Designing a minibinder against YhcF

The binder covers a mostly helical surface of YhcF, a GntR-family DNA-binding regulator from Bacillota. This patch, with its neighbouring loops and strands, is rich in basic and polar side chains.

Target sequence: MLTFQDLQLNNKMPVYMQIALYVKRRILLRWAVSGDKLPSRRDIAMQLNINPNTVQKAFKLMEDEGYVRTSSTTGSMIYLDDEIYGRIESELTKEMVAAFIAEAKEANLSFKKTVELITELWE

Starting binder, 93 residues: MTEKEALKILKYLVEKYLLKGNKKEFRKEIKKEFKNGEDFKTAAKASNKELLKGKIPEDEIEFHIEYAGKQDYTNEEAIDEYIDFIEDFYLNQ

Here is the predicted structure of the unmutated complex.
């Protein structure tokens, strides 16, 4: 079962988006796999000390994005295939690289120098 | 007021304002119709029971109803959270 104990909420984005992003990150890292159960809305709401309707909004977003499925009898679970995983991977990695590139350009870092630094620091 | 009356008023306001794109007027009118904390509490409990039925497990619905029943609807923050739930349900379905 996926856990939310490592999620630290902030005021920089809506809480329901932070919940969904947390789940996507665990999927990206292979820490959540297809068939893994999500905790109940009650458990998440109690653990994060938030309104259960905020948790429901997060689950609706994740269902709409395609990687969570909910049964009215068994609750919610992760649903993945290669296409869904690839879409999540592409979204999260492109967002990370785009943010890095924006900062690099603000600092007047050239493409050549950026590649040199990446090569040097990767290890 | 009764749960049935609260849901009837809510559906009317949703159809007249919220689903017509008049979100700001919806918020104004719902606060006008549910003037006291007991009316809001009745509406909040009934809404969670009705709108979540068949969508999530029954024991989870019961928790949503209990949470709604524990809020103080003389508090503007609690009222706004209820209205947010209604807007999210109808606009993101």
């Amino acid at each position: 079962m996926l856990t939310f104990q490592d999620l630290q909420l902030n005021n920089k984005m809506p809480v329901y988006m932070q919940i969904a992003l947390y789940v996507k990150r665990r999927i990206l890292l292979r820490w959540a796999v297809s068939g893994d159960k999500l905790p109940s809305r009650r458990d998440i709401a109690m653990q994060l000390n938030i309104n259960p309707n905020t948790v429901q909004k997060a689950f609706k977003l994740m269902e709409d994005e395609g990687y969570v499925r909910t049964s009215s009898t068994t609750g919610s679970m992760i649903y993945l295939d290669d296409e869904i995983y690839g879409r999540i991977e592409s979204e999260l990695t492109k967002e990370m690289v785009a943010a890095f590139i924006a900062e690099a350009k603000e600092a007047n870092l050239s493409f050549k120098k950026t590649v040199e630094l990446i090569t040097e620091l990767w290890e | 007021m009764t749960e049935k009356e609260a849901l009837k008023i809510l559906k009317y306001l949703v159809e007249k304002y919220l689903l017509k794109g008049n979100k700001k007027e919806f918020r104004k009118e719902i606060k006008k119709e549910f003037k006291n904390g007991e009316d809001f509490k009745t509406a909040a409990k009934a809404s969670n029971k009705e709108l979540l039925k068949g969508k999530i497990p029954e024991d989870e619905i019961e928790f949503h109803i209990e949470y709604a029943g524990k809020q103080d609807y003389t508090n503007e923050e609690a009222i706004d959270e209820y209205i947010d739930f209604i807007e999210d349900f109808y606009l993101n379905q």

All structures and binding outcomes here are computed, not measured. Each design makes substitutions in the binder and is compared with the working design, the best so far.

1. Problem: Is Ile56 to Val with Glu60 to Gln expected to keep, gain or lose binding? Solution: It is likely to lose binding, and no reliable pose emerges. Loop residue Ile56 and Glu60 in helix 4 both pack against target Arg41. Valine is shorter and glutamine cannot keep Glu60's salt bridge, so either could loosen that hold.

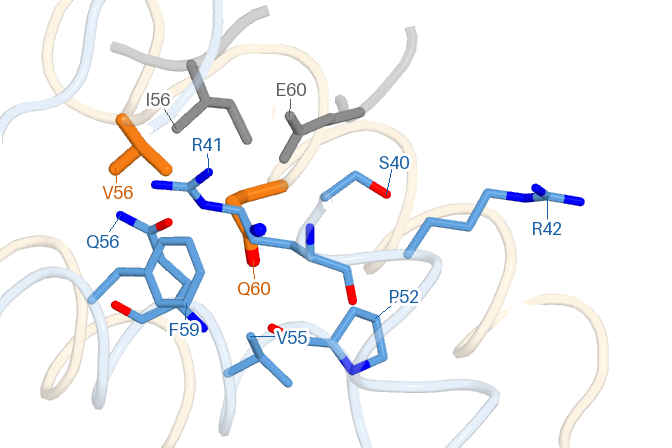
Glu60 to Gln and Ile56 to Val, overlaid on the earlier pose near target Ser40 and Arg41, with old side chains gray, new ones orange and target residues blue. In every panel, a dashed line is a polar contact in that particular model; the text counts only contacts that most of the models share.

2. Problem: What would you anticipate from Leu52 to Trp, Lys55 to Asn and Phe85 to Trp? Solution: A predicted decline, with placement uncertain. Leu52 in helix 3 rests on target Gln56, Phe85 in helix 5 rests on target Asn53, and Lys55 is peripheral. The tryptophans may be too bulky.

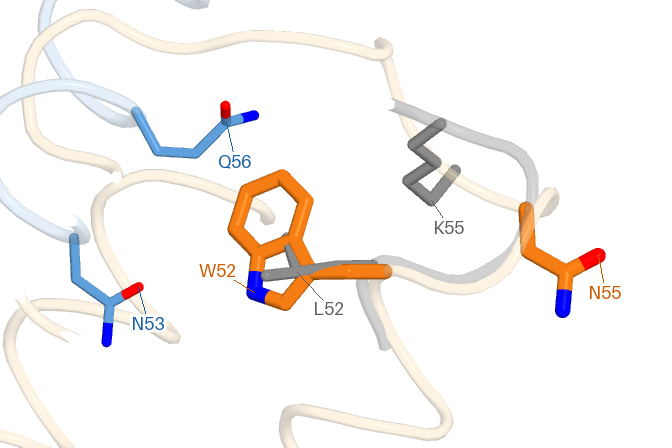
Leu52 to Trp and Lys55 to Asn, with target Asn53 and Gln56.

3. Problem: Are Leu52 to Gln, Pro57 to Thr and Phe63 to Met expected to increase affinity? Solution: No, a decrease is expected, and docking becomes unclear. Besides making position 52 polar, this design removes a rigid proline against target Ser72 and Gly75 and an aromatic ring against target Arg42 and Pro52.

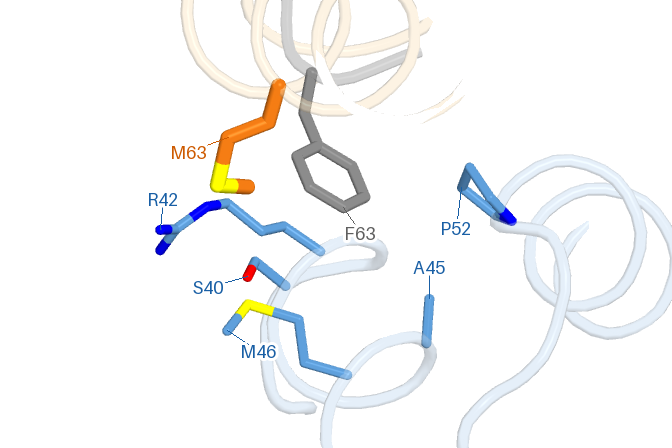
Phe63 to Met, with target Arg42 and Pro52.

4. Problem: Do Glu60 to Asp, His64 to Gln and Tyr67 to Trp strengthen binding? Solution: No, modelled binding weakens, leaving no dependable pose. All three lie in helix 4. Aspartate may fall short of target Arg41, while the others replace rings that flank target Pro52.

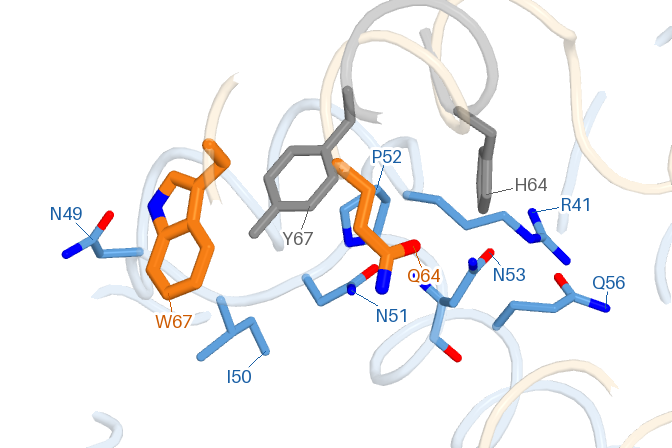
Tyr67 to Trp and His64 to Gln, with target Asn51, Pro52 and Asn53.

5. Problem: Do Leu52 to Phe and Tyr67 to His make a tighter or looser binder? Solution: Looser, by prediction, with no settled placement. Histidine may cover target Asn51 and Pro52 less well than tyrosine, or phenylalanine may crowd target Gln56.

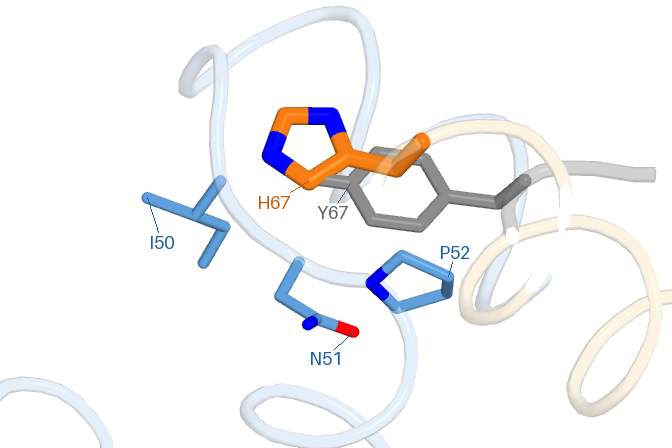
Tyr67 to His, with target Ile50, Asn51 and Pro52.

6. Problem: Should Lys8 to Glu, Glu15 to Lys and Ile61 to Lys keep, gain or lose binding? Solution: They are likely to lose binding, and the pose is uncertain. Neither the two helix 1 residues nor Ile61 in helix 4 steadily touches the target, so contacts do not explain this.

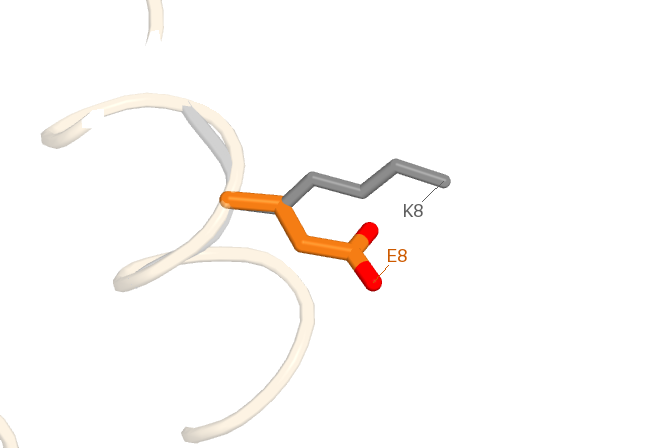
Lys8 to Glu, with no target residue close enough to draw.

7. Problem: What would you anticipate from Asn48 to His and His64 to Phe? Solution: A large predicted improvement, making this the working design. His48 in helix 3 keeps the hydrogen bond to target Asn53. Position 64 gives up its own bond to Asn53, but extends its packing from target Pro52 and Asn53 to Arg41 and Gln56. Binder Phe63 also reaches target Ala45. A nonpolar ring plausibly suits the proline and the carbon stems of these polar side chains, although neither substitution is tested alone.

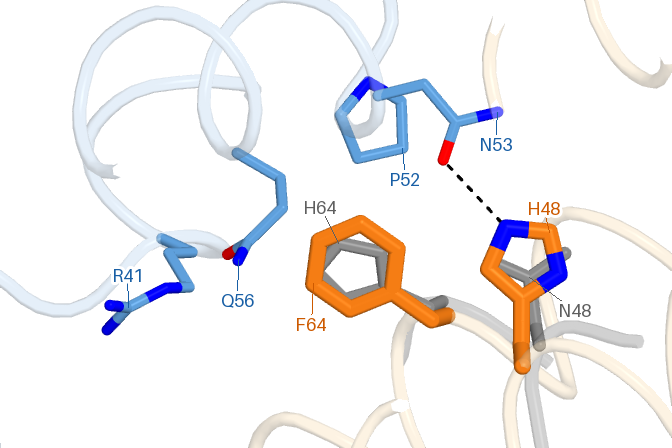
His64 to Phe and Asn48 to His, with target Arg41, Pro52, Asn53 and Gln56.

8. Problem: Are Gly54 to Asn, Phe63 to Arg and Phe64 to Leu expected to raise affinity? Solution: No, a steep decrease is expected, without a credible pose. Gly54 only grazes the target, but both phenylalanines cover target Pro52. Their rings disappear, and the new arginine may repel target Arg42.

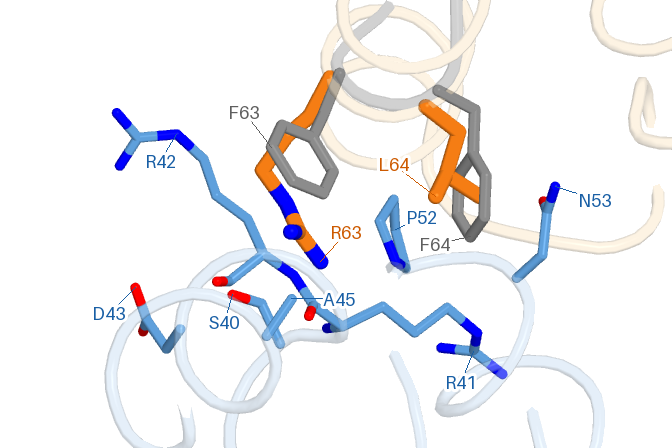
Phe64 to Leu and Phe63 to Arg, with target Arg41, Arg42 and Pro52.

9. Problem: Do Phe64 to Arg, Tyr67 to Asp and Phe89 to Trp strengthen binding? Solution: No, predicted binding weakens sharply and docking is unresolved. Phe89 in helix 5 hardly meets the target, so the likelier cause is charge replacing two rings beside target Pro52.

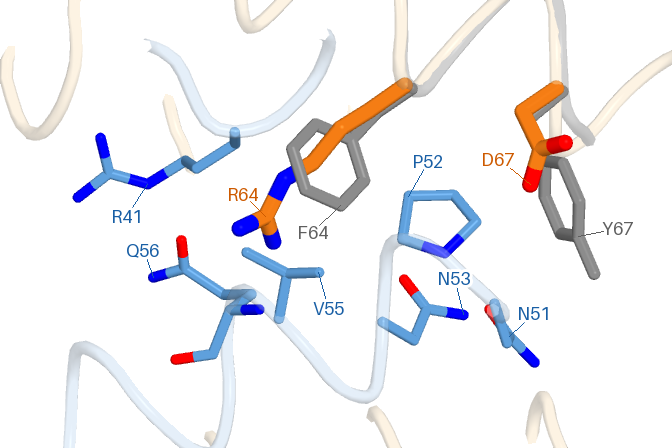
Phe64 to Arg and Tyr67 to Asp, with target Arg41, Asn51 and Pro52.

10. Problem: Do Glu60 to Arg and Asp88 to Pro give tighter or looser binding? Solution: Much looser in the model, with no trustworthy pose. The original acids form salt bridges with target Arg41 and Lys57, respectively. Arginine reverses one charge, while proline removes the other and may distort helix 5.

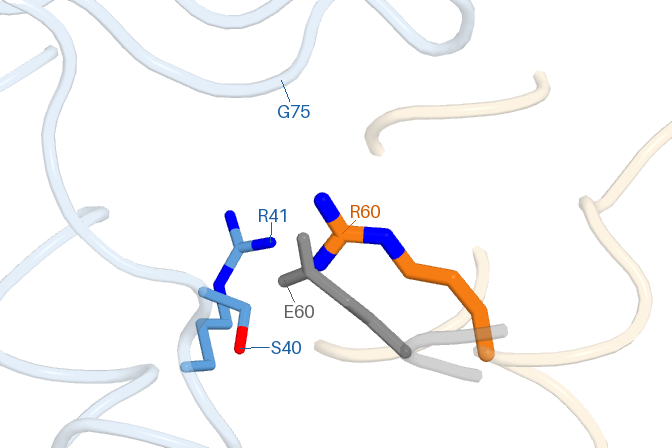
Glu60 to Arg, with target Ser40, Arg41 and Gly75.

11. Problem: Should Phe64 to Thr, Tyr67 to Leu and Gln93 to Asn keep, gain or lose binding? Solution: They are likely to lose a great deal, and placement is doubtful. Terminal Gln93 only brushes the target. The smaller residues at 64 and 67 probably cover target Pro52 poorly.

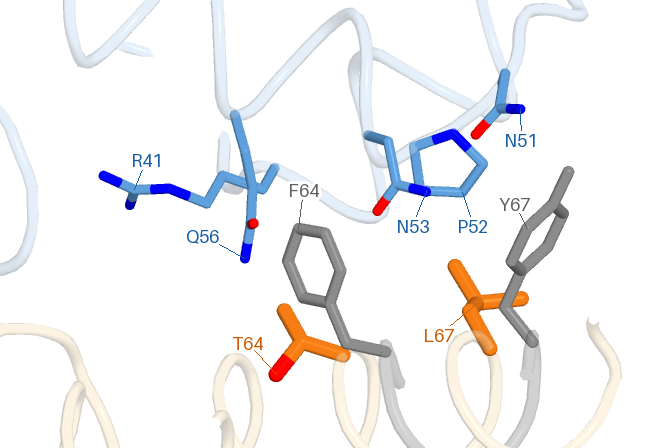
Phe64 to Thr and Tyr67 to Leu, with target Asn51, Pro52 and Gln56.

12. Problem: What would you anticipate from Phe89 to Glu and Gln93 to Glu? Solution: A large predicted decline, with no firm pose. Acids might seem suited to nearby target Lys60, but both original residues make only glancing contact. The contacts leave the loss unexplained; Phe89 may support the binder's fold.

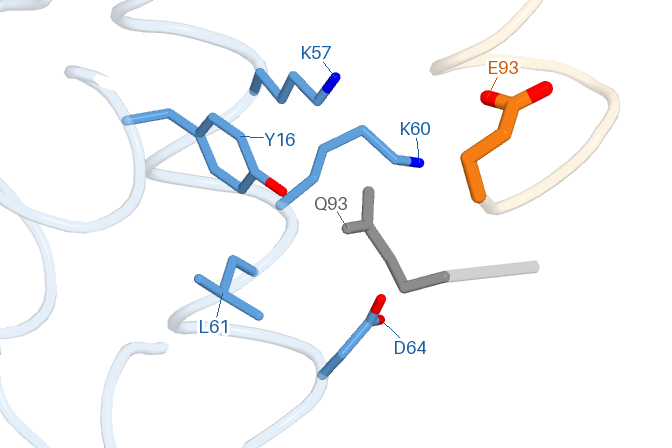
Gln93 to Glu, with target Lys57, Lys60 and Asp64.

13. Problem: Are Glu60 to Asp, Phe63 to His and Phe64 to Glu expected to raise affinity? Solution: No, a major decrease is expected, and docking is unclear. The acid that grips target Arg41 is shortened, and both nonpolar contacts with target Pro52 turn polar. Extra negative charge apparently cannot compensate.

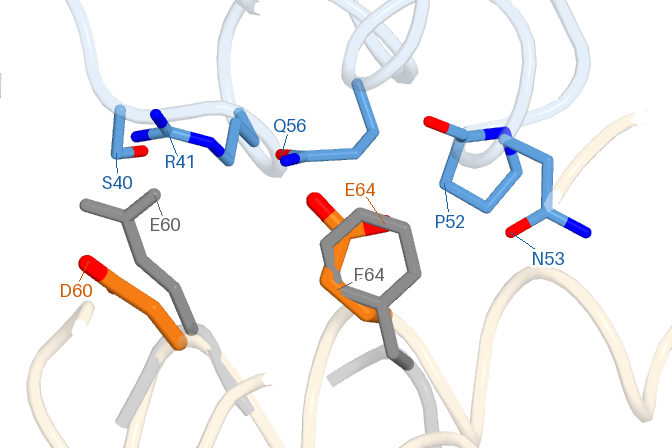
Phe64 to Glu and Glu60 to Asp, with target Ser40, Arg41 and Pro52.

14. Problem: Do Leu52 to Asn and Phe89 to Tyr strengthen binding? Solution: No, computed binding weakens greatly, with no reliable placement. Leu52 packs on target Gln56, whereas Phe89 skims target Lys60. Added polarity at either may disturb packing, including within the binder.

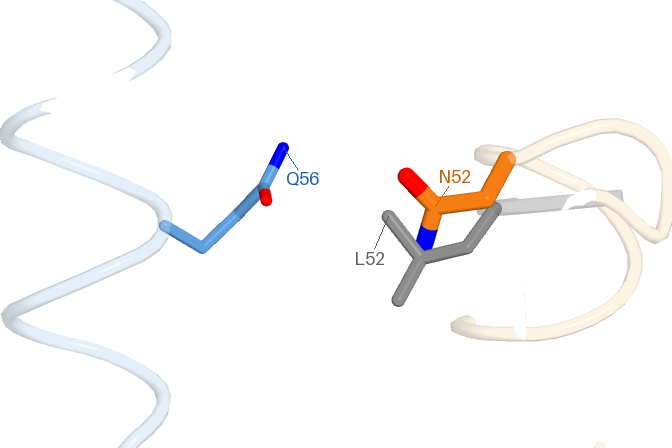
Leu52 to Asn, with target Gln56.

15. Problem: Do Ile61 to Glu, Thr74 to Ser and Tyr82 to Phe give tighter or looser binding? Solution: Tighter, by prediction, so this becomes the working design. These positions, in helix 4, a loop and helix 5, make no steady target contact before or after, suggesting an indirect effect. Binder Glu58 gains packing and a backbone-to-backbone hydrogen bond with target Ser72. Binder Pro57 shifts from Ser72 to target Thr70, and Phe63 leaves target Ala45.

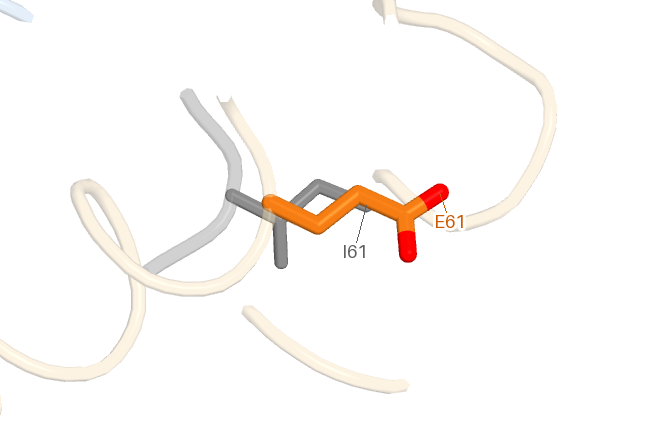
Ile61 to Glu, with no target residue close enough to draw.

16. Problem: Should Phe63 to Trp and Asp88 to Phe keep, gain or lose binding? Solution: They are likely to lose heavily. Trp63 adds target Arg41 to its contacts, and Phe88 packs on target Tyr16, Lys57 and Lys60. However, the salt bridge to Lys57 vanishes and binder Tyr67 stops packing on target Asn51. Broader contact seems a poor exchange for these.

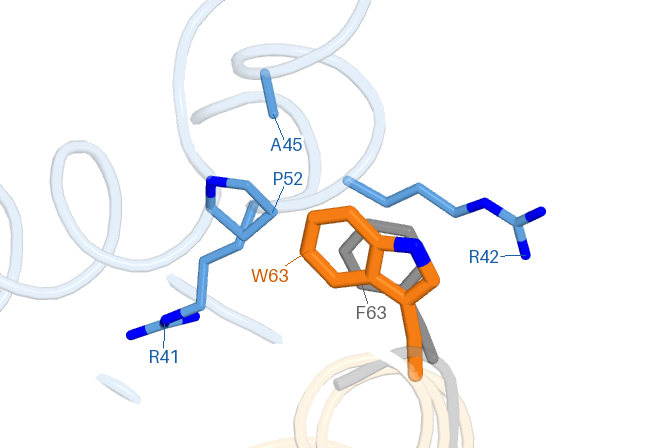
Phe63 to Trp, with target Arg41, Arg42 and Pro52.

17. Problem: What would you anticipate from Glu60 to Tyr and Phe63 to Trp? Solution: A severe predicted decline, with the pose in doubt. Tyrosine cannot reproduce the salt bridge to target Arg41, and two enlarged side chains may crowd this face of helix 4.

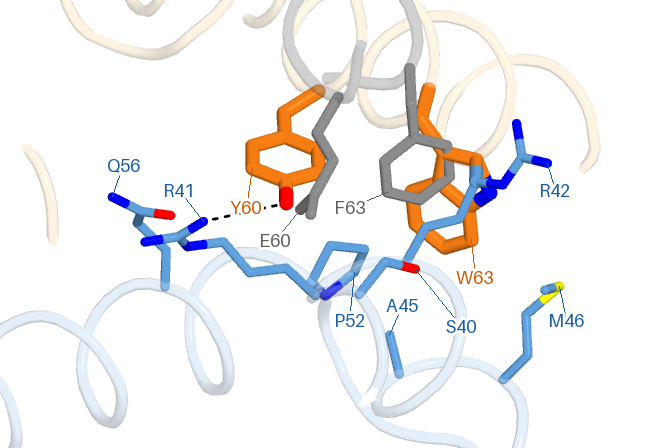
Glu60 to Tyr and Phe63 to Trp, with target Ser40, Arg41 and Arg42.

18. Problem: Are Ile56 to Leu and Glu58 to Pro expected to raise affinity? Solution: No, a large decrease is expected. Leu56 still touches target Arg41 but loses target Gln56. Pro58, which has no backbone amide hydrogen, loses the hydrogen bond to target Ser72. Binder Glu60 and Tyr67 also shed packing contacts, suggesting a wider shift.

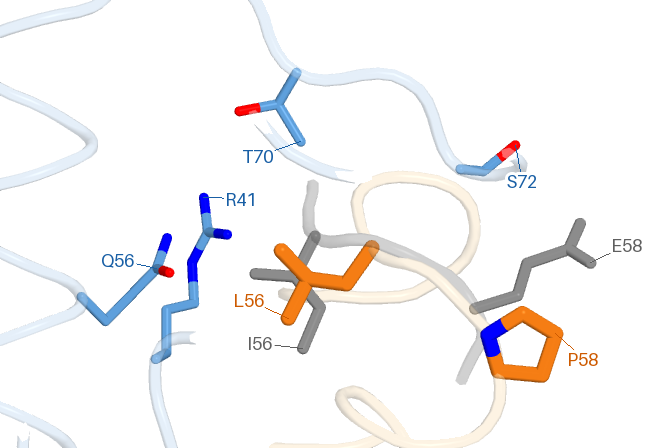
Ile56 to Leu and Glu58 to Pro, with target Arg41, Gln56 and Ser72.

19. Problem: Do Phe63 to His and Phe64 to Trp strengthen binding? Solution: No, modelled binding weakens markedly and no clear pose remains. Both positions stay aromatic, but histidine is more polar and tryptophan larger, so the fit around target Pro52 may depend on phenylalanine's particular character.

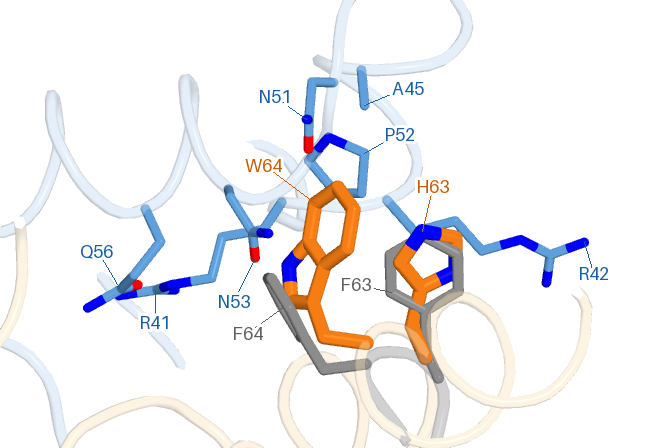
Phe64 to Trp and Phe63 to His, with target Arg41, Arg42 and Pro52.

The best overall is design 15, which carries His48, Glu61, Phe64, Ser74 and Phe82. It is predicted to bind far better than the starting binder, with a confidently modelled interface.

Final sequence: MTEKEALKILKYLVEKYLLKGNKKEFRKEIKKEFKNGEDFKTAAKASHKELLKGKIPEDEEEFFIEYAGKQDYSNEEAIDEFIDFIEDFYLNQ

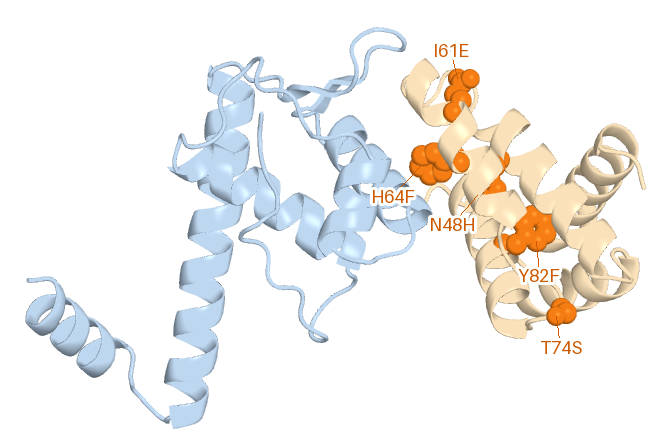
The final complex, with the target pale blue, the binder pale orange and side chains that differ from the start as orange spheres.

The predictions favor a binder whose helix 4 sets Phe63, Phe64 and Tyr67 around target Pro52, with Tyr67 also hydrogen bonding to target Asn51. They favor acids at binder positions 60 and 88, paired with target Arg41 and Lys57. Around this core, His48 hydrogen bonds to target Asn53 and Phe85 packs against it, Ile56 covers target Arg41 and Gln56, and Pro57 and the Glu58 backbone hold the region around target Thr70 and Ser72.

The predictions disfavor removing either salt bridge, placing charges or much smaller or larger side chains at the three aromatic positions, and putting proline at 58 or 88. Replacements of Leu52 and Phe89 also fare poorly. Because every design combines substitutions, these preferences for single positions remain inferences.